Client: What surface of the target does the binder cover?

Consultant: Mostly the face of a β-sheet, plus nearby loops, on an SgcJ/EcaC family oxidoreductase from a Candidatus Dormibacteraeota bacterium. The binder, a 78-residue minibinder, lays its first two helices across it. All structures and outcomes here are computed predictions, with no binding measured.

Client: The target sequence is: MDWNAYLDAWNRHDGEAVASFFTEDGVYADHTLGARAEGREAIEAFVKDVEETASSDFKIEILDSFEAGDRYAAVGTFGGTHDRASSSPPMQATGKQFSVRFVSIGRLEGGKIKENTDYWNLAEMLTQIGLMPAPAGASS

The starting binder is: MTFEEELAEDIKVFARALLKMKNPTVLHYEAVIMAIDGWLGAMVAQGTWTPGEEEAVRELRELRRQLERARRRAKRRQ

The predicted pose of the binder on its target:
Amino acid sequence: MDWNAYLDAWNRHDGEAVASFFTEDGVYADHTLGARAEGREAIEAFVKDVEETASSDFKIEILDSFEAGDRYAAVGTFGGTHDRASSSPPMQATGKQFSVRFVSIGRLEGGKIKENTDYWNLAEMLTQIGLMPAPAGASS
Amino acid sequence: MTFEEELAEDIKVFARALLKMKNPTVLHYEAVIMAIDGWLGAMVAQGTWTPGEEEAVRELRELRRQLERARRRAKRRQ
Repeated sequence: MDWNAYLDAWNRHDGEAVASFFTEDGVYADHTLGARAEGREAIEAFVKDVEETASSDFKIEILDSFEAGDRYAAVGTFGGTHDRASSSPPMQATGKQFSVRFVSIGRLEGGKIKENTDYWNLAEMLTQIGLMPAPAGASS
Repeated sequence: MTFEEELAEDIKVFARALLKMKNPTVLHYEAVIMAIDGWLGAMVAQGTWTPGEEEAVRELRELRRQLERARRRAKRRQ
């Protein structure tokens, strides 16, 4: 499994390429948003939706990773400019930059990703793009 | 087993592994704590829990406390 090629596919915003790293029945879930993409067609659509409804220039960096058997965990950053409007919920582009920490926890099967679930802090994102005041006594 | 119960099992695997590891990084602790916090937040929003989800809530809250203490120690070394 070429993890650098996988990350590169994400950073090219190439949903078809990203989906090809999954098994045919693979699952990509964003737990923070409550979104779940089952199968390669849905995964491709999920990747395109990030560009179309959040950020045209998003980038993902992996800071560290570790494995336990066929399971992996990766910690990284998801950053970019909030330059896209969404319709559900209705939200205007703010033009502000963001960089939020995330963790992906997943499983491999036959050298491909069988399941991947992302966790990140929605309040951190909303605070950075000016749609939410910073939580009292916290900055993360 | 519900989807949330399955996710909790995956998180617990990494939480327990970190607590047994020799000198995990602050980033490792923060990543797993972030996953626990996301999972717990979803359980609060869900409002009703299966018995397995109830058990996972108790277990992940305890693991979170242990990870937080370990993270503070790791931060002093980094």

Is the A42->T variant a weaker or stronger partner for the target?

Consultant: Much weaker, the model suggests. A42, in binder helix 2, only grazes the target's loop residue H31, while threonine presses against it. The extra contact may amount to crowding.

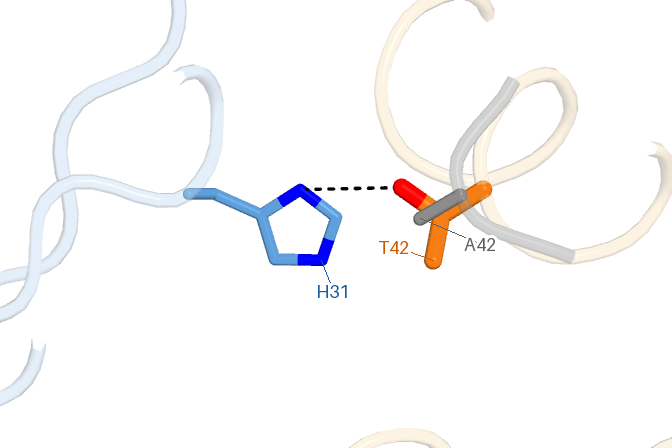
A42->T beside target H31, with the old side chain gray, the new one orange and target residues blue. Dashes in these pictures mark polar contacts in a single prediction; some don't hold up in repeat predictions, and the text doesn't count them.

Client: Is D10->S an improvement over the running best?

Consultant: No, it's predicted to be a big step backward. D10, in helix 1, forms a salt bridge with target R71. Serine manages a hydrogen bond and removes a like charge near target E115, but that apparently cannot replace the charge pairing.

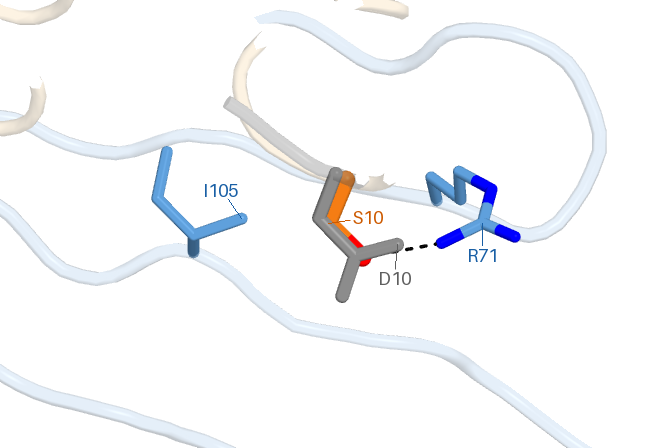
D10->S with target R71 and I105.

Client: Is the V32->A variant a poorer binder?

Consultant: Yes, far poorer in the prediction. V32, in helix 2, brushes target F66, and alanine makes no lasting contact. Binder E4 also loses its packing against target H31, and binder F14 against target A68 and R71, so valine may help position the helices.

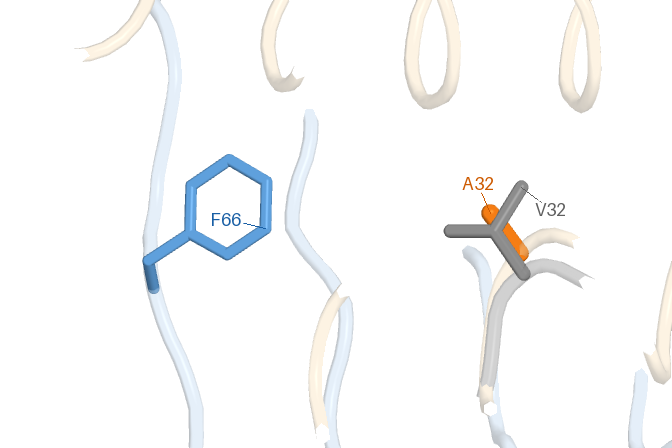
V32->A near target F66.

Client: Is binding impaired by H28->E + A31->F?

Consultant: Yes, predicted binding is badly impaired, and the model cannot place the binder reliably. In helix 2, H28 hydrogen-bonds to target D64 and leans on F66, while A31 sits against target V75 and V103. Glutamate could repel D64 and phenylalanine could be too bulky, but their effects aren't separated.

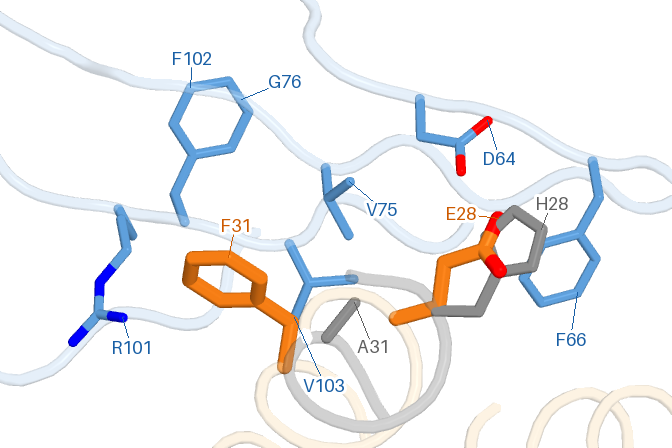
H28->E + A31->F with target D64, F66, V75 and V103.

Client: Does G38->S make a weaker or stronger partner?

Consultant: Stronger, by prediction, and it becomes the running best. G38, in helix 2, hardly reaches target H31. Serine hydrogen-bonds to it and rests against target Y119, plausibly filling a small gap. Binder L27 also gains contact with target R101, though binder E4 stops packing against H31.

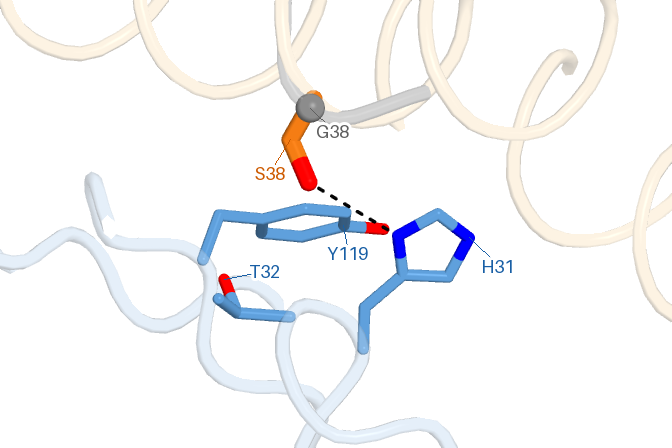
G38->S with target H31, T32 and Y119.

Client: With S38 in place, is E30->M an improvement?

Consultant: No, the prediction is a major step backward, with no trustworthy placement of the binder. E30, in helix 2, forms a salt bridge with target R101. Methionine is uncharged, which suggests that this pairing helps anchor the helix.

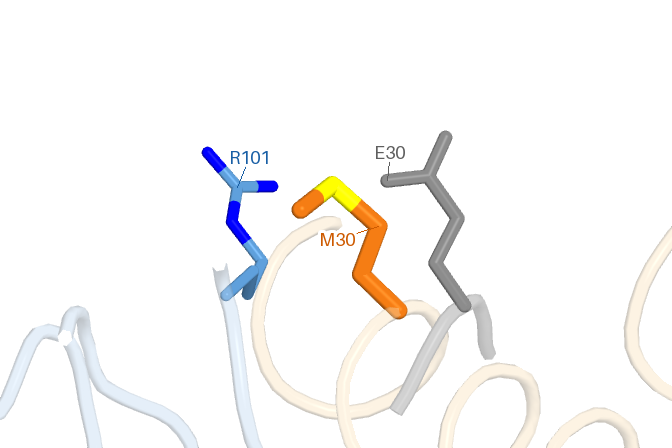
E30->M beside target R101.

Client: Is the D10->E + L18->V variant a poorer binder?

Consultant: Yes, it's expected to be far poorer. In the running best, D10 forms salt bridges with target R71 and R107, whereas glutamate only skims R71. Further along helix 1, valine keeps L18's contact with target F66. The longer acid may fit the arginines badly, though the smaller valine could contribute too.

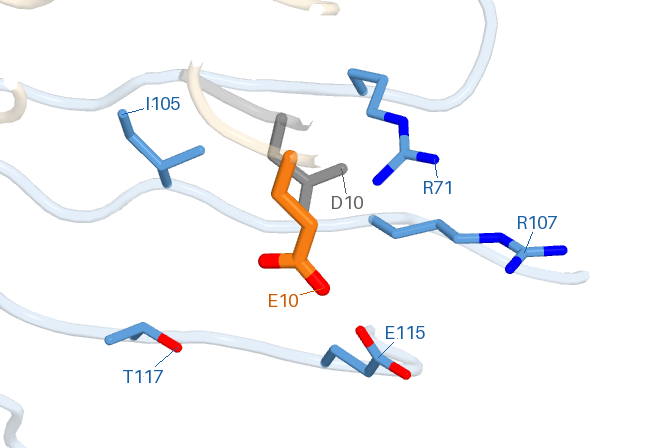
D10->E with target R71, R107 and E115.

Client: Does L27->N impair binding?

Consultant: Yes, severely, according to the model. L27, early in helix 2, nestles against target L63, V75 and R101. Asparagine trades these for a hydrogen bond to target D64, and binder S38 loses its bond to target H31. This largely greasy patch seems to need a hydrophobic partner.

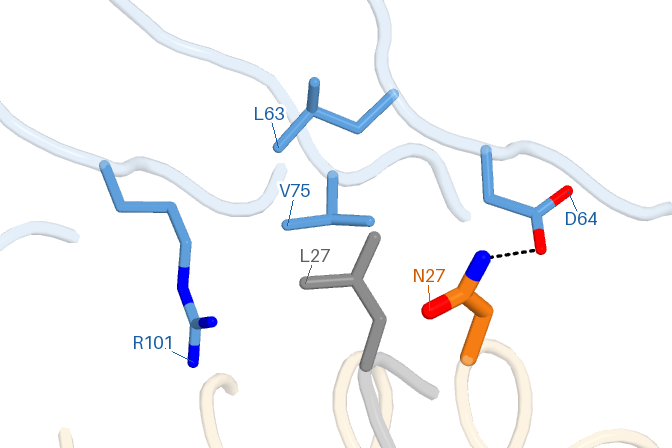
L27->N with target L63, D64, V75 and R101.

Client: Is the A35->L variant a weaker or stronger partner?

Consultant: Far weaker, as modelled, and its position on the target becomes uncertain. A35, in helix 2, lies against target Y119. There is probably room for a methyl group and little more.

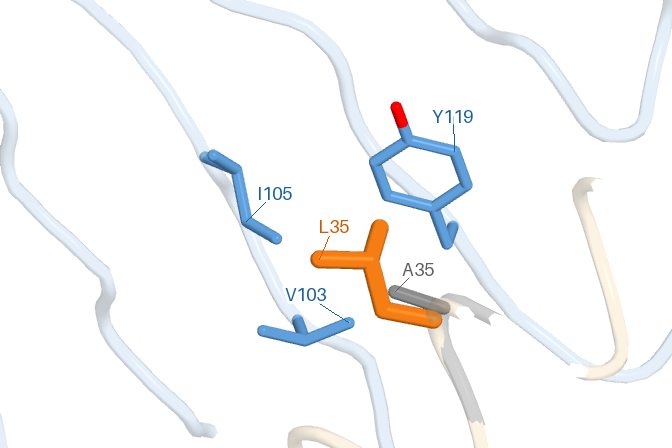
A35->L laid onto the earlier design's pose, with target V103, I105 and Y119.

Client: Is M34->V an improvement on the running best?

Consultant: No, it's a large predicted setback. M34 reaches from helix 2 to target R101, F102, V103 and W120. Valine keeps W120 and touches Y119 but loses the rest. A short, branched side chain presumably cannot span the sheet as flexible methionine does.

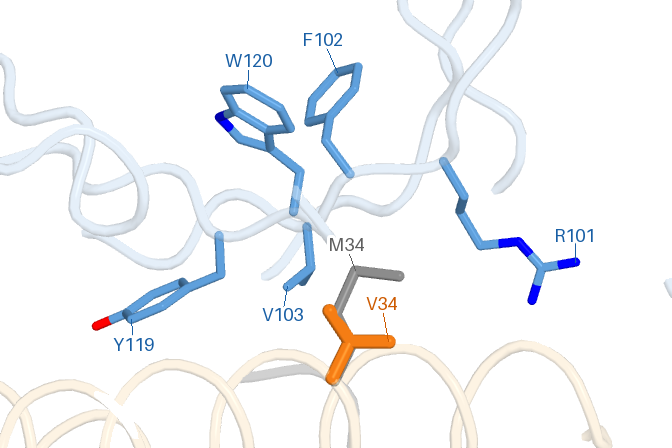
M34->V with target R101, F102, V103, Y119 and W120.

Client: Is the D10->Q + A42->G variant a poorer binder?

Consultant: Yes, much poorer in the model. Glutamine hydrogen-bonds to target E115 but gives up the salt bridges to R71 and R107. Glycine grazes target H31 as alanine does, and may loosen helix 2. Either edit could matter, though the loss of charge echoes D10->S.

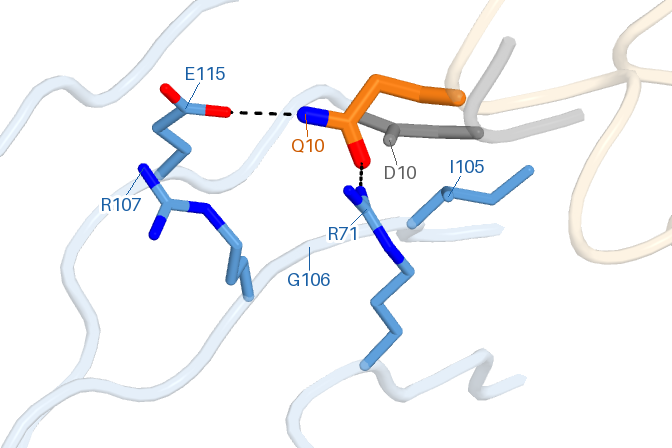
D10->Q with target R71, R107 and E115.

Client: Is binding impaired by A31->L?

Consultant: Yes, a steep loss is predicted. Leucine keeps alanine's contacts with target V75 and V103 and adds R101, but binder M34 loses R101 and F102. Extra bulk seems to displace a useful neighbor, which fits the variant carrying phenylalanine here too.

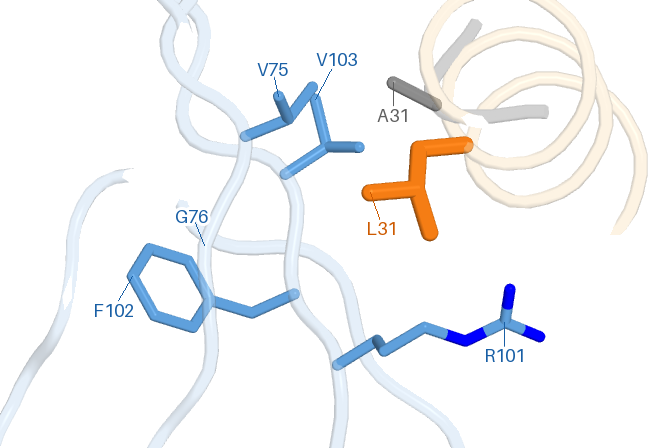
A31->L with target V75, R101, F102 and V103.

Client: Does F3->N + S38->P give a weaker or stronger partner?

Consultant: The prediction says far weaker. F3, early in helix 1, lies against target R36, and asparagine hydrogen-bonds to it instead. Proline keeps contact with target Y119 but loses serine's bond to H31. Proline tends to distort helices, making it a plausible cause, though neither edit is isolated.

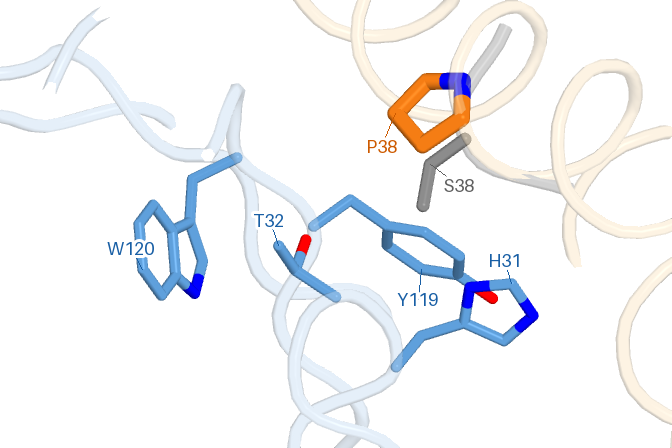
S38->P with target H31, T32, Y119 and W120.

Client: Is F3->L an improvement?

Consultant: No, it's predicted to be on par, so F3 stays. Leucine rests against target R36 as phenylalanine does, suggesting that the aromatic ring is dispensable.

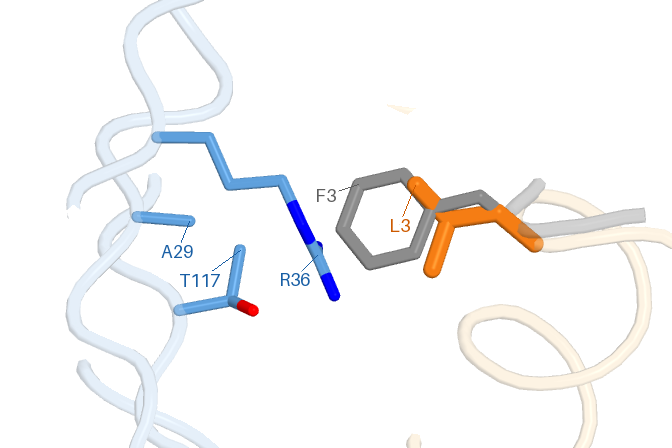
F3->L with target A29, R36 and T117.

Client: Is the F3->R + F14->V variant a poorer binder?

Consultant: No, it's modelled as a better binder and becomes the running best. R3 stays against target R36 despite their like charges and adds a salt bridge to E115. In helix 1, V14 keeps target F66, R71 and I105 but sheds F14's contacts with E67, A68, Y72 and A73.

Binder I11 now reaches target I105, binder T25 hydrogen-bonds to target D64, and binder V32 settles against target F66. The D10 bridge to target R107 and the S38 bond to target H31 disappear. A smaller residue 14 may let the helices reseat, but this variant alone cannot assign the credit.

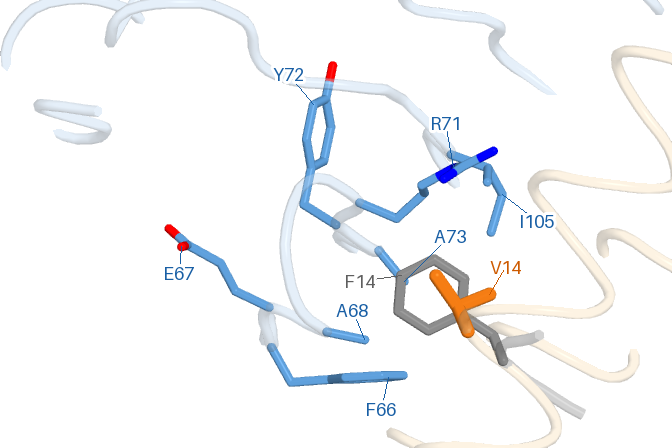
F14->V with target F66, A68, R71, A73 and I105.

Client: On that background, is binding impaired by R3->D?

Consultant: No, predicted binding is preserved, and R3 stays. Aspartate hardly contacts target R36 and has no bridge to E115. Since reversing the charge matters so little, V14 looks the likelier source of the preceding gain.

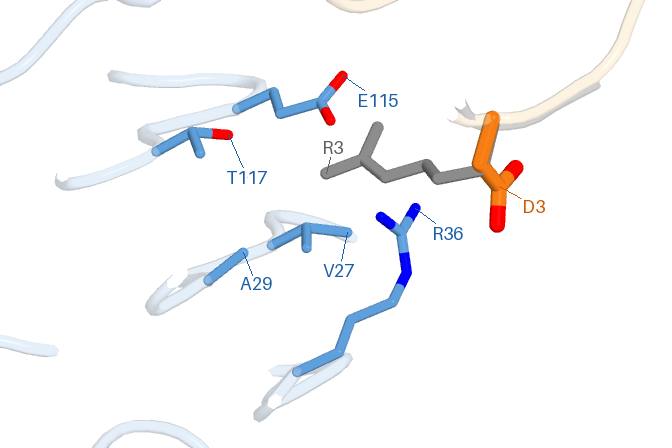
R3->D with target R36, E115 and T117.

Client: Is the R3->K variant a weaker or stronger partner?

Consultant: Apparently neither, in the model, so R3 is kept. Lysine lies against target R36 without bridging to E115, again suggesting that this bridge adds little.

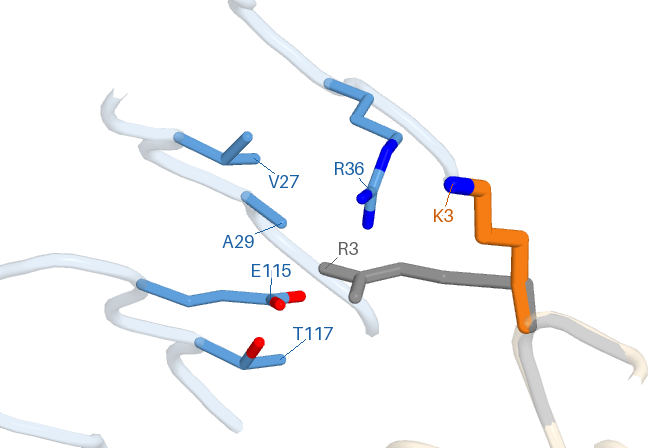
R3->K with target R36, E115 and T117.

Client: Is H28->K an improvement over the running best?

Consultant: Yes, a predicted improvement, and it's carried forward. H28 hydrogen-bonds to target D64 and the backbone of S65. Lysine replaces those bonds with a salt bridge to D64 while still lying against F66, and binder D10 regains target R107. A positive tip on a long hydrocarbon stem seems to suit an acid beside an aromatic ring.

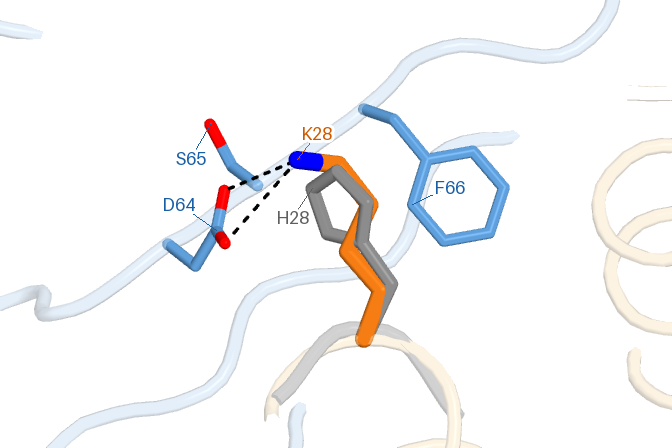
H28->K with target D64, S65 and F66.

Client: Is the E4->Q variant a poorer binder?

Consultant: No, it's predicted to be equivalent, and E4 stays. Glutamate, in helix 1, hydrogen-bonds to target H31, while glutamine only brushes it, and binder I11 loses target I105. Neither contact appears decisive.

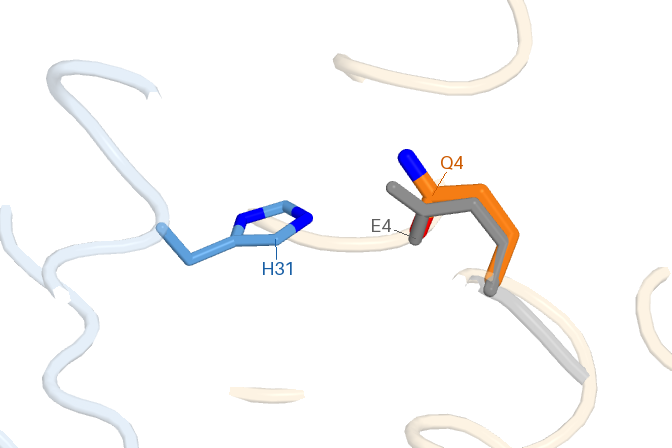
E4->Q beside target H31.

Client: Which design is best overall?

Consultant: The one carrying F3->R + F14->V + H28->K + G38->S. It is predicted to bind far better than the start, with a confidently modelled interface.

Its sequence is: MTREEELAEDIKVVARALLKMKNPTVLKYEAVIMAIDSWLGAMVAQGTWTPGEEEAVRELRELRRQLERARRRAKRRQ

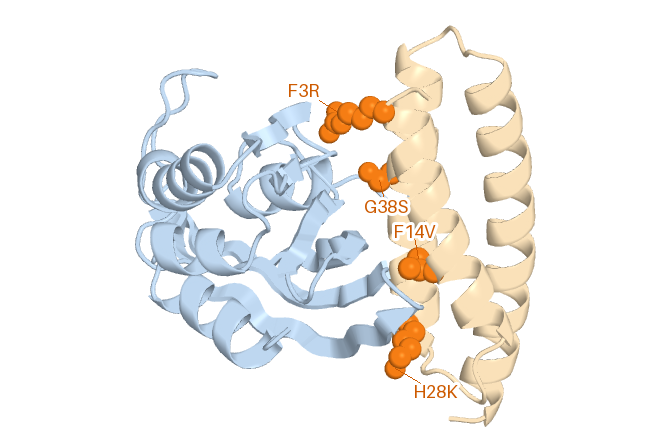
The final complex, with the target pale blue, the binder pale orange and side chains that differ from the start as orange spheres.

Client: So what does this target want from a binder?

Consultant: The predictions favor a close-fitting hydrophobic center flanked by matched charges. Binder L27 covers target L63 and V75, and M34 stretches to target R101, V103 and W120. Binder V14, L18 and V32 gather around target F66, with V14 and I11 meeting target I105. Positions 31 and 35 favor alanine against the sheet, and 38 favors serine beside target Y119.

The favored charge pairs are binder D10 with target R71 and R107, binder E30 with target R101, and binder K28 with target D64. Position 3 tolerates varied side chains, and position 4 accepts an acid or its amide.

The predictions argue against added bulk at 31, 35 or 42, trimming 32 or 34, a polar residue at 27, and removing the acid at 10 or 30. Proline at 38 and glutamate at 10 or 28 are suspect too, though each appears only alongside another edit.